Student: What is the target, and where is its binding site?

Tutor: It is a DUF493 domain-containing protein from Cytophagales. The site spans parts of its helices and strands, along with its C-terminal tail.

Student: The starting design is a helical minibinder of 65 residues.

Target: MDNSAQSFKEKLESVHTFPTLYMFKFIVPEAQIDEVKALFPKHEVVLKPSKNGKYASATINVMVGSSDQVIEIYEKAKRIEGIMSL

Starting binder: MTIRELWELYKELKDPEETPKEAIMRLYTAITFNPEFQKKHDKNIEELKEIAKENGVPELDPFLN

Predicted starting complex, target first:
Amino acid sequence: MDNSAQSFKEKLESVHTFPTLYMFKFIVPEAQIDEVKALFPKHEVVLKPSKNGKYASATINVMVGSSDQVIEIYEKAKRIEGIMSL
Amino acid sequence: MTIRELWELYKELKDPEETPKEAIMRLYTAITFNPEFQKKHDKNIEELKEIAKENGVPELDPFLN
């Protein structure tokens, strides 16, 4: 875990008590929507398309047991081409 | 893409009920985990602090450091 992710983890722990319901958000190209769904196979992925249809926001609420789980999910999401984690 | 451009896009896509504080923290996540923003991390953090001030949440400055 690099220094930026460690600082983010510490900030998460300062404002959350785990376990907690954490809202993941991404902006993805339309072509990668199925990869986002595959990252969250047992959760509802709520999609909002951009006006031109080239992108969508994806929102997923996940019950997470630790700040490490949050970081792990963001790190896994980086594998999706064109993703913007928010 | 700049952080300001991301802010304008996110305002289009976000839930209207999301508070400015919550929305600005999404940009902090973006700076942390997306390589294009990581390259200019400190500059992007300073710009995010300006966005926070403009949106009535200057108290985020210490949290964003």

Tutor: All structures and outcomes here are computed, with no experiment behind them. Each variant is compared with the reference, the best design so far.

Student: Is there any binding benefit from T29D?

Tutor: None, it is a large predicted liability. In binder helix 2, T29 sits against the target's F8, Y74 and L86. Aspartate trades these for a salt bridge to target K11, probably poor compensation for leaving a hydrophobic patch.

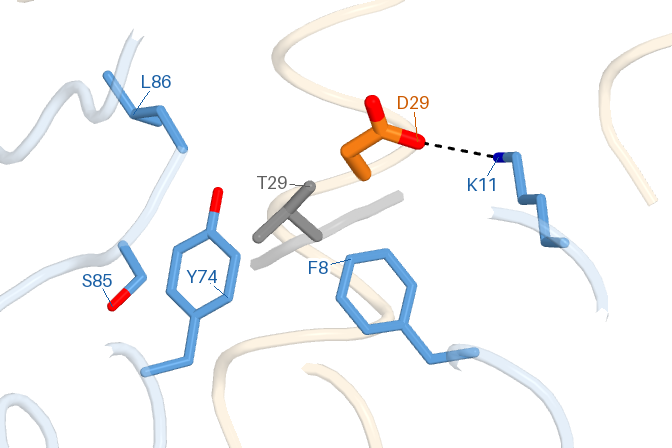
T29D, with the old side chain gray, the new one orange, and target F8, K11, Y74 and L86 blue. In every panel, a dashed line is a polar contact in that particular model; the text follows the consensus of the predictions, so the two can differ.

Student: Does T29M reduce affinity?

Tutor: Yes, predicted affinity decreases. Methionine touches the same three residues, but binder Y28 loses target F8. The longer chain may crowd its surroundings.

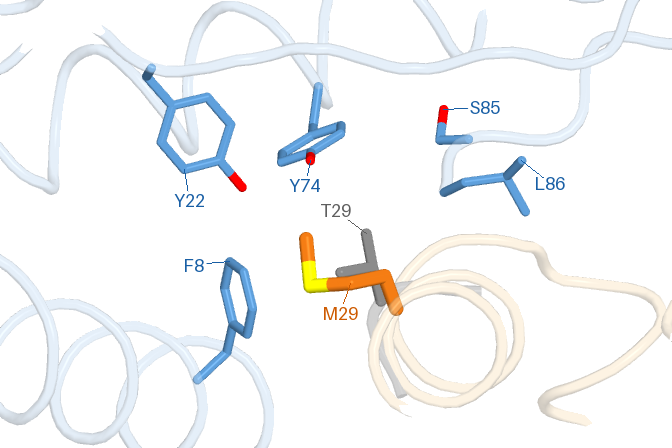
T29M beside target F8, Y74 and L86.

Student: Is T29Y worth making?

Tutor: Probably not, as binding is predicted to fall sharply. Tyrosine lies against target K11 instead of threonine's partners, and binder Y28, T32 and F33 each lose a contact. The ring seems too large to fit.

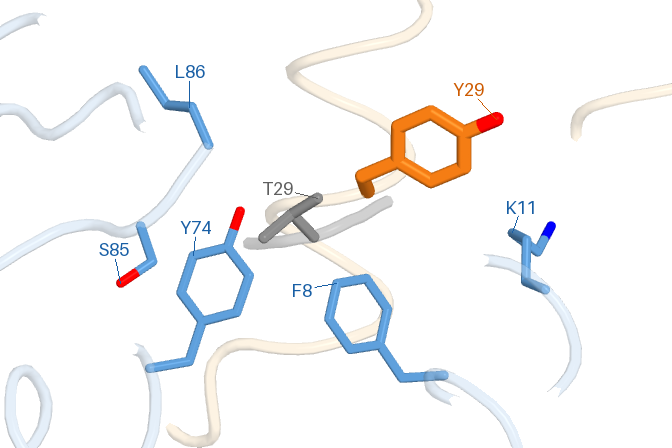
T29Y with target F8, K11, Y74 and L86.

Student: Would R26Y improve, impair or maintain binding?

Tutor: It is expected to impair it. R26, in binder helix 2, hydrogen-bonds to the backbone of target M23 and L86. Tyrosine keeps the packing against target K25 and L86 but makes neither bond, suggesting that packing alone is insufficient.

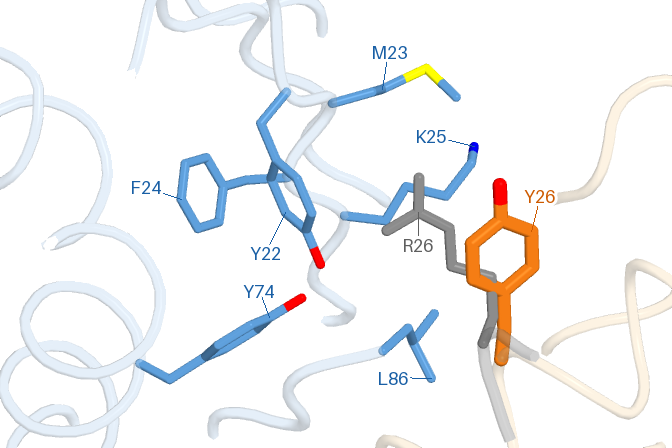
R26Y near target M23, K25 and L86.

Student: Does L13Q bring any benefit?

Tutor: No, it is a predicted liability. L13, in binder helix 1, rests against target I27, S50 and S57. Glutamine adds a hydrogen bond to S57 but loses I27 and a backbone bond to target K48. Nonpolar contact appears more useful here.

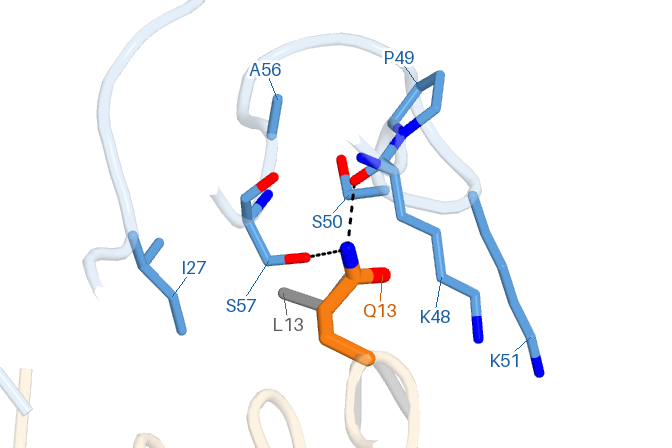
L13Q among target I27, K48, S50 and S57.

Student: Does F33H lower affinity?

Tutor: Yes, modelled affinity drops. From binder helix 2, F33 reaches target F8, I71, Y74 and K78. Histidine retains only F8 and Y74, so the smaller, more polar ring probably covers these helices less well.

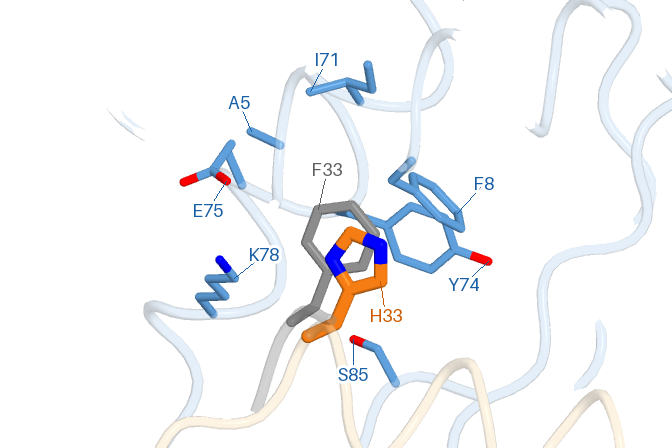
F33H with target F8, I71, Y74 and K78.

Student: I'm thinking about K14M. Worth it?

Tutor: Not for binding, where little change is expected. This binder loop lysine only grazes target K48. Methionine's backbone bonds to K48 while binder E12's stops doing so, possibly an even trade. The reference keeps lysine.

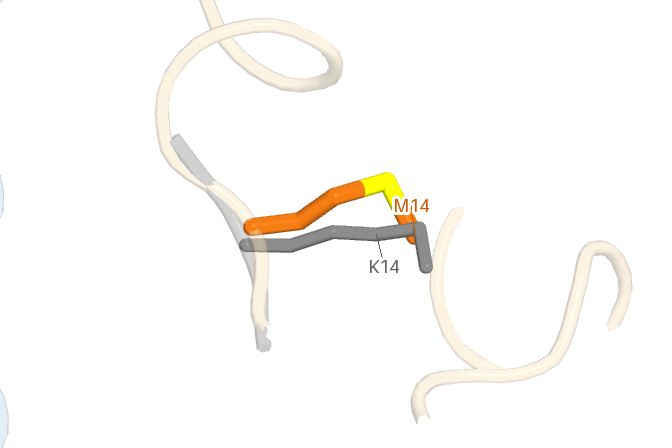
K14M, with no target residue near enough to draw.

Student: What is your estimate for A30G?

Tutor: Predicted binding holds about level. A30, in binder helix 2, just brushes the target's tail. Glycine forms a backbone-to-backbone hydrogen bond with target S85, perhaps offset by its flexibility in a helix. Alanine stays.

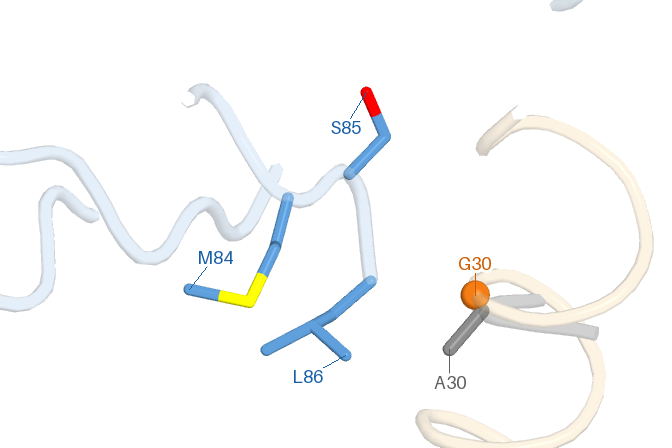
A30G beside target M84, S85 and L86.

Student: Any benefit from F63M?

Tutor: Neither benefit nor harm is predicted. In binder helix 5, methionine loses the ring's packing against target K11 and V15 but keeps its backbone bond to K11. That packing seems dispensable, though the reference is unchanged.

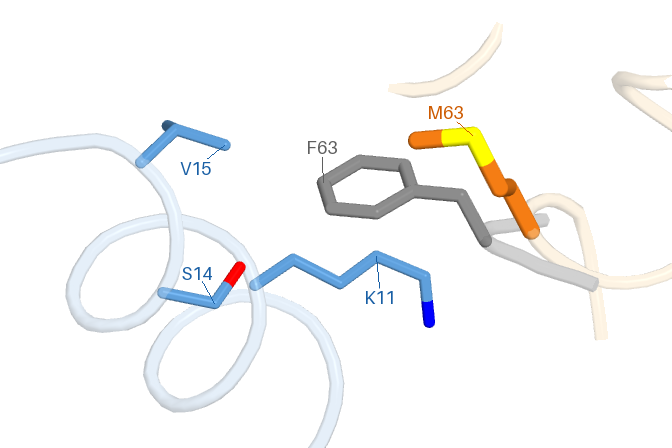
F63M near target K11, S14 and V15.

Student: Does Y10D reduce affinity?

Tutor: Yes, predicted affinity falls steeply. Y10, in binder helix 1, lies against target K25 and L86, whereas aspartate hardly reaches the target. Binder R26 also loses both hydrogen bonds, so the ring may help position that arginine.

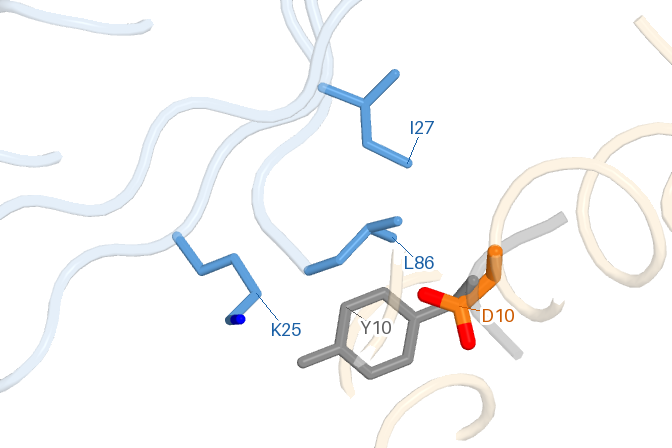
Y10D with target K25, I27 and L86.

Student: Is N34S worth making?

Tutor: Probably, yes, since a gain in binding is predicted. In this binder loop, serine keeps asparagine's hydrogen bond to the backbone of target S85 and gives up contact with target M84. Elsewhere, binder M1 gains target Y55 and M84, and binder L9 gains Y55, but those contacts also appear in variants that fare worse. Perhaps the shorter side chain makes its bond with less strain. N34S joins the reference.

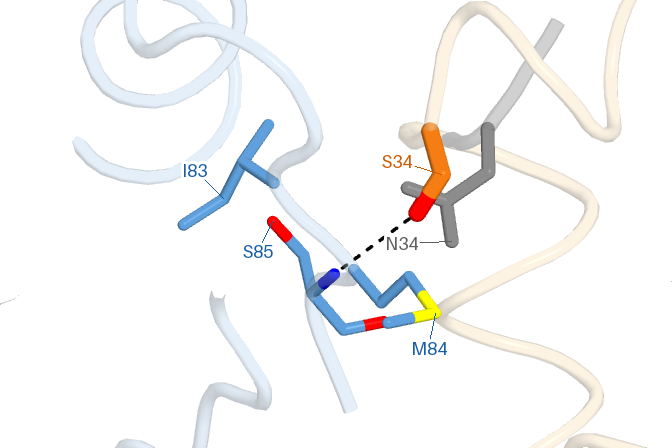
N34S beside target I83, M84 and S85.

Student: Would L13D improve, impair or maintain binding?

Tutor: It likely impairs it, by the prediction. Aspartate gains a salt bridge to target K25 and a hydrogen bond to target S57, but loses target I27. As with glutamine, new polar bonds apparently cannot replace leucine's packing.

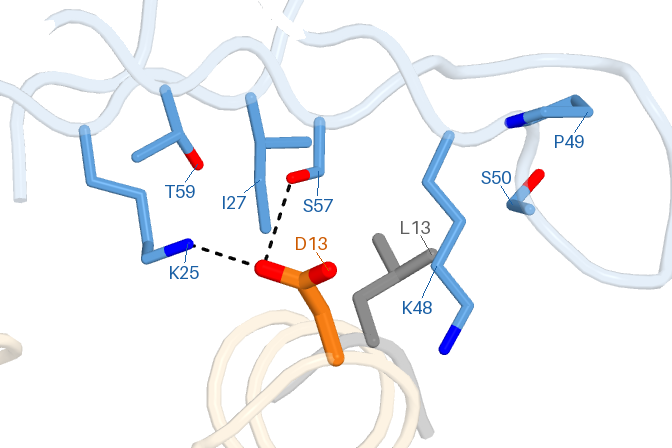
L13D among target K25, I27, K48 and S57.

Student: Is anything gained with R26W?

Tutor: No, it is a severe predicted liability. Like tyrosine, tryptophan still touches target K25 and L86 but lacks arginine's two bonds to the target backbone. Its bulk may add to the cost.

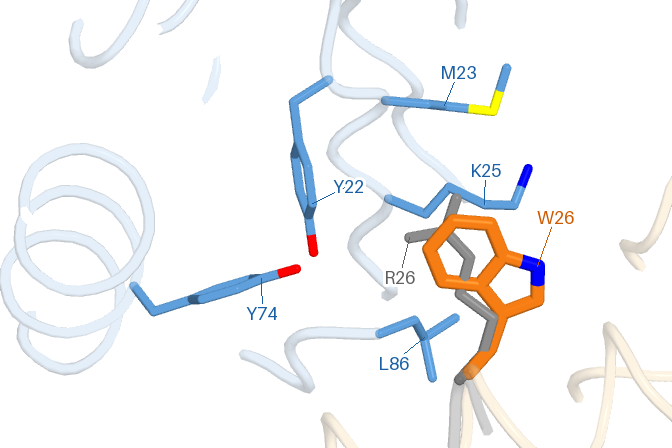
R26W near target M23, K25 and L86.

Student: Does E36Q reduce affinity?

Tutor: No, predicted affinity increases. E36, in binder helix 3, has no lasting target contact. Glutamine hydrogen-bonds to the backbone of target G82 and I83 and leans on M84. Its amide can donate hydrogen bonds to carbonyls, as charged glutamate cannot, which plausibly explains the gain. The reference now carries N34S and E36Q.

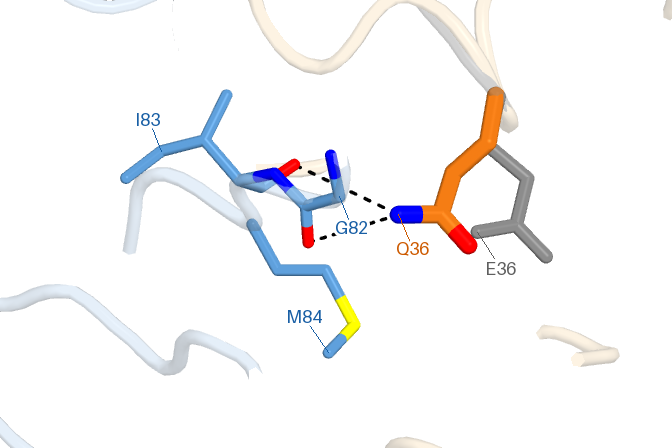
E36Q beside target G82, I83 and M84.

Student: Would F63W be worthwhile?

Tutor: Not for binding, which is expected to stay much the same. Tryptophan keeps the packing and backbone bond to target K11, and binder F33 picks up target E75 to no evident effect. The edit is not kept.

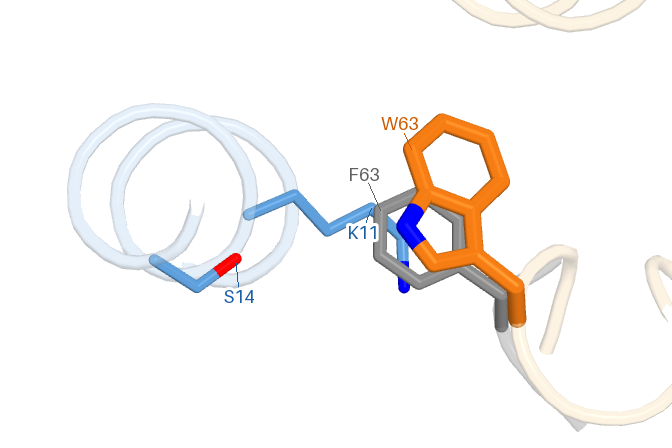
F63W with target K11 and S14.

Student: How would you estimate P35G?

Tutor: It is predicted to impair binding. Proline, at the start of binder helix 3, touches target K78. Glycine loses that contact, and neighbouring Q36 loses its bond to target G82. Proline's rigidity may hold this segment in place.

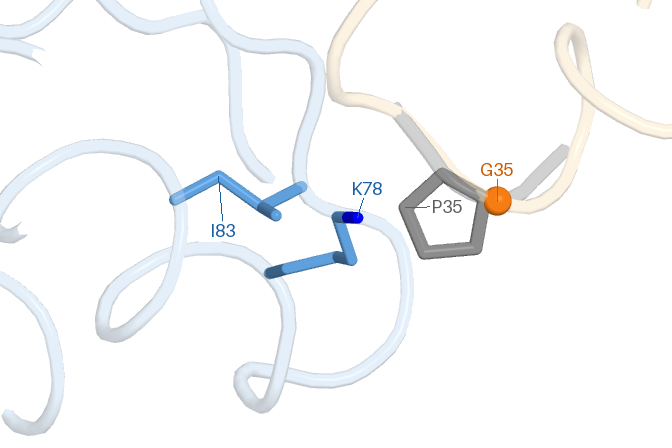
P35G near target K78 and I83.

Student: Any binding benefit from L9M?

Tutor: None, it is a modelled liability. In binder helix 1, both side chains touch target I27 and Y55. Binder E12 loses target S50, but the contacts don't clearly explain the decline.

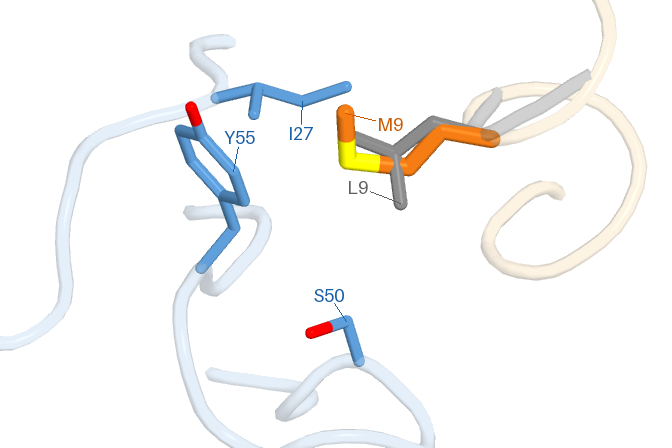
L9M with target I27, S50 and Y55.

Student: Does L9W lower affinity?

Tutor: Yes, computed affinity decreases. Tryptophan keeps target I27 but loses Y55, and binder M1 loses target Y55 and M84. The broad ring may fit less well than leucine.

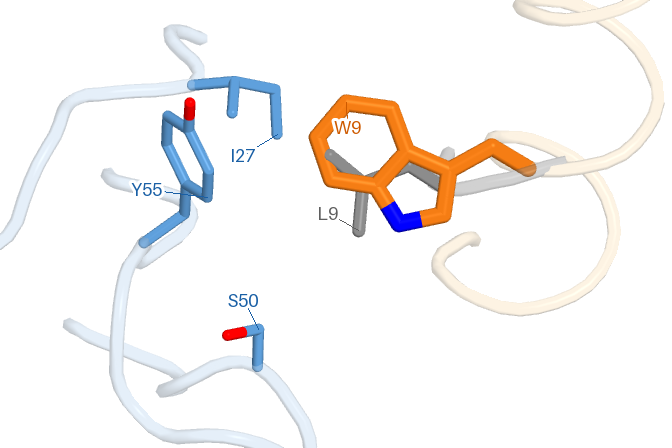
L9W beside target I27, S50 and Y55.

Student: I'm considering R26D. Worth it?

Tutor: Probably not, with a large fall in binding predicted. Aspartate forms a salt bridge with target K25 and still touches L86, but both bonds to the target backbone disappear. All three replacements share that loss, making it a likely cause.

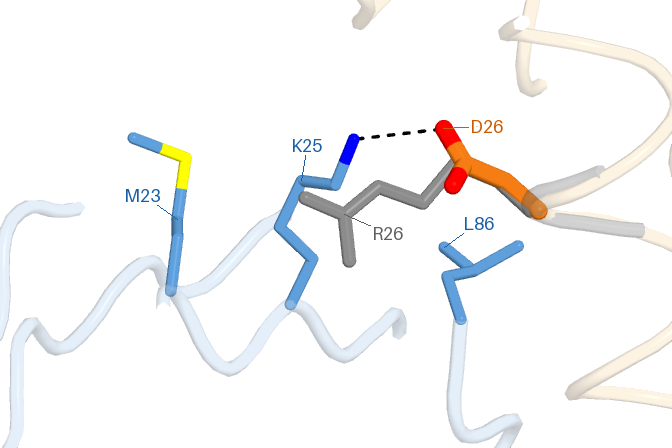
R26D with target M23, K25 and L86.

Student: Which design is best overall?

Tutor: The one carrying N34S and E36Q. It is predicted to bind far better than the start, with a confidently modelled interface.

Final binder: MTIRELWELYKELKDPEETPKEAIMRLYTAITFSPQFQKKHDKNIEELKEIAKENGVPELDPFLN

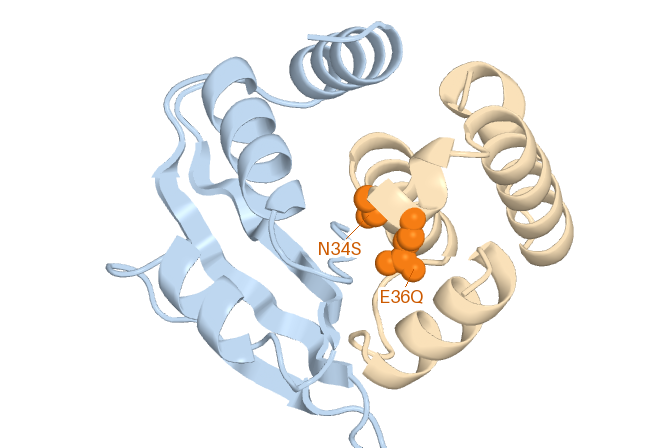
The final complex, with the target pale blue, the binder pale orange, and the N34S and E36Q side chains as orange spheres.

Student: So what does this target want from a binder?

Tutor: The predictions favor hydrogen bonds to its backbone, especially along the tail. On the binder, that means arginine at 26, serine at 34 and glutamine at 36, with P35 possibly steadying the last.

They also favor closely fitted hydrophobic contacts. Binder L9, Y10 and L13 cover the strands around target I27, while compact T29 and aromatic F33 meet target F8 and Y74. Binder positions 14, 30 and 63 tolerate the edits tried.

They argue against aspartate at binder positions 10, 13, 26 and 29, even where it makes a salt bridge, and against more bulk at 9 or 29, aromatics at 26, more polar residues at 13 or 33, and glycine at 35.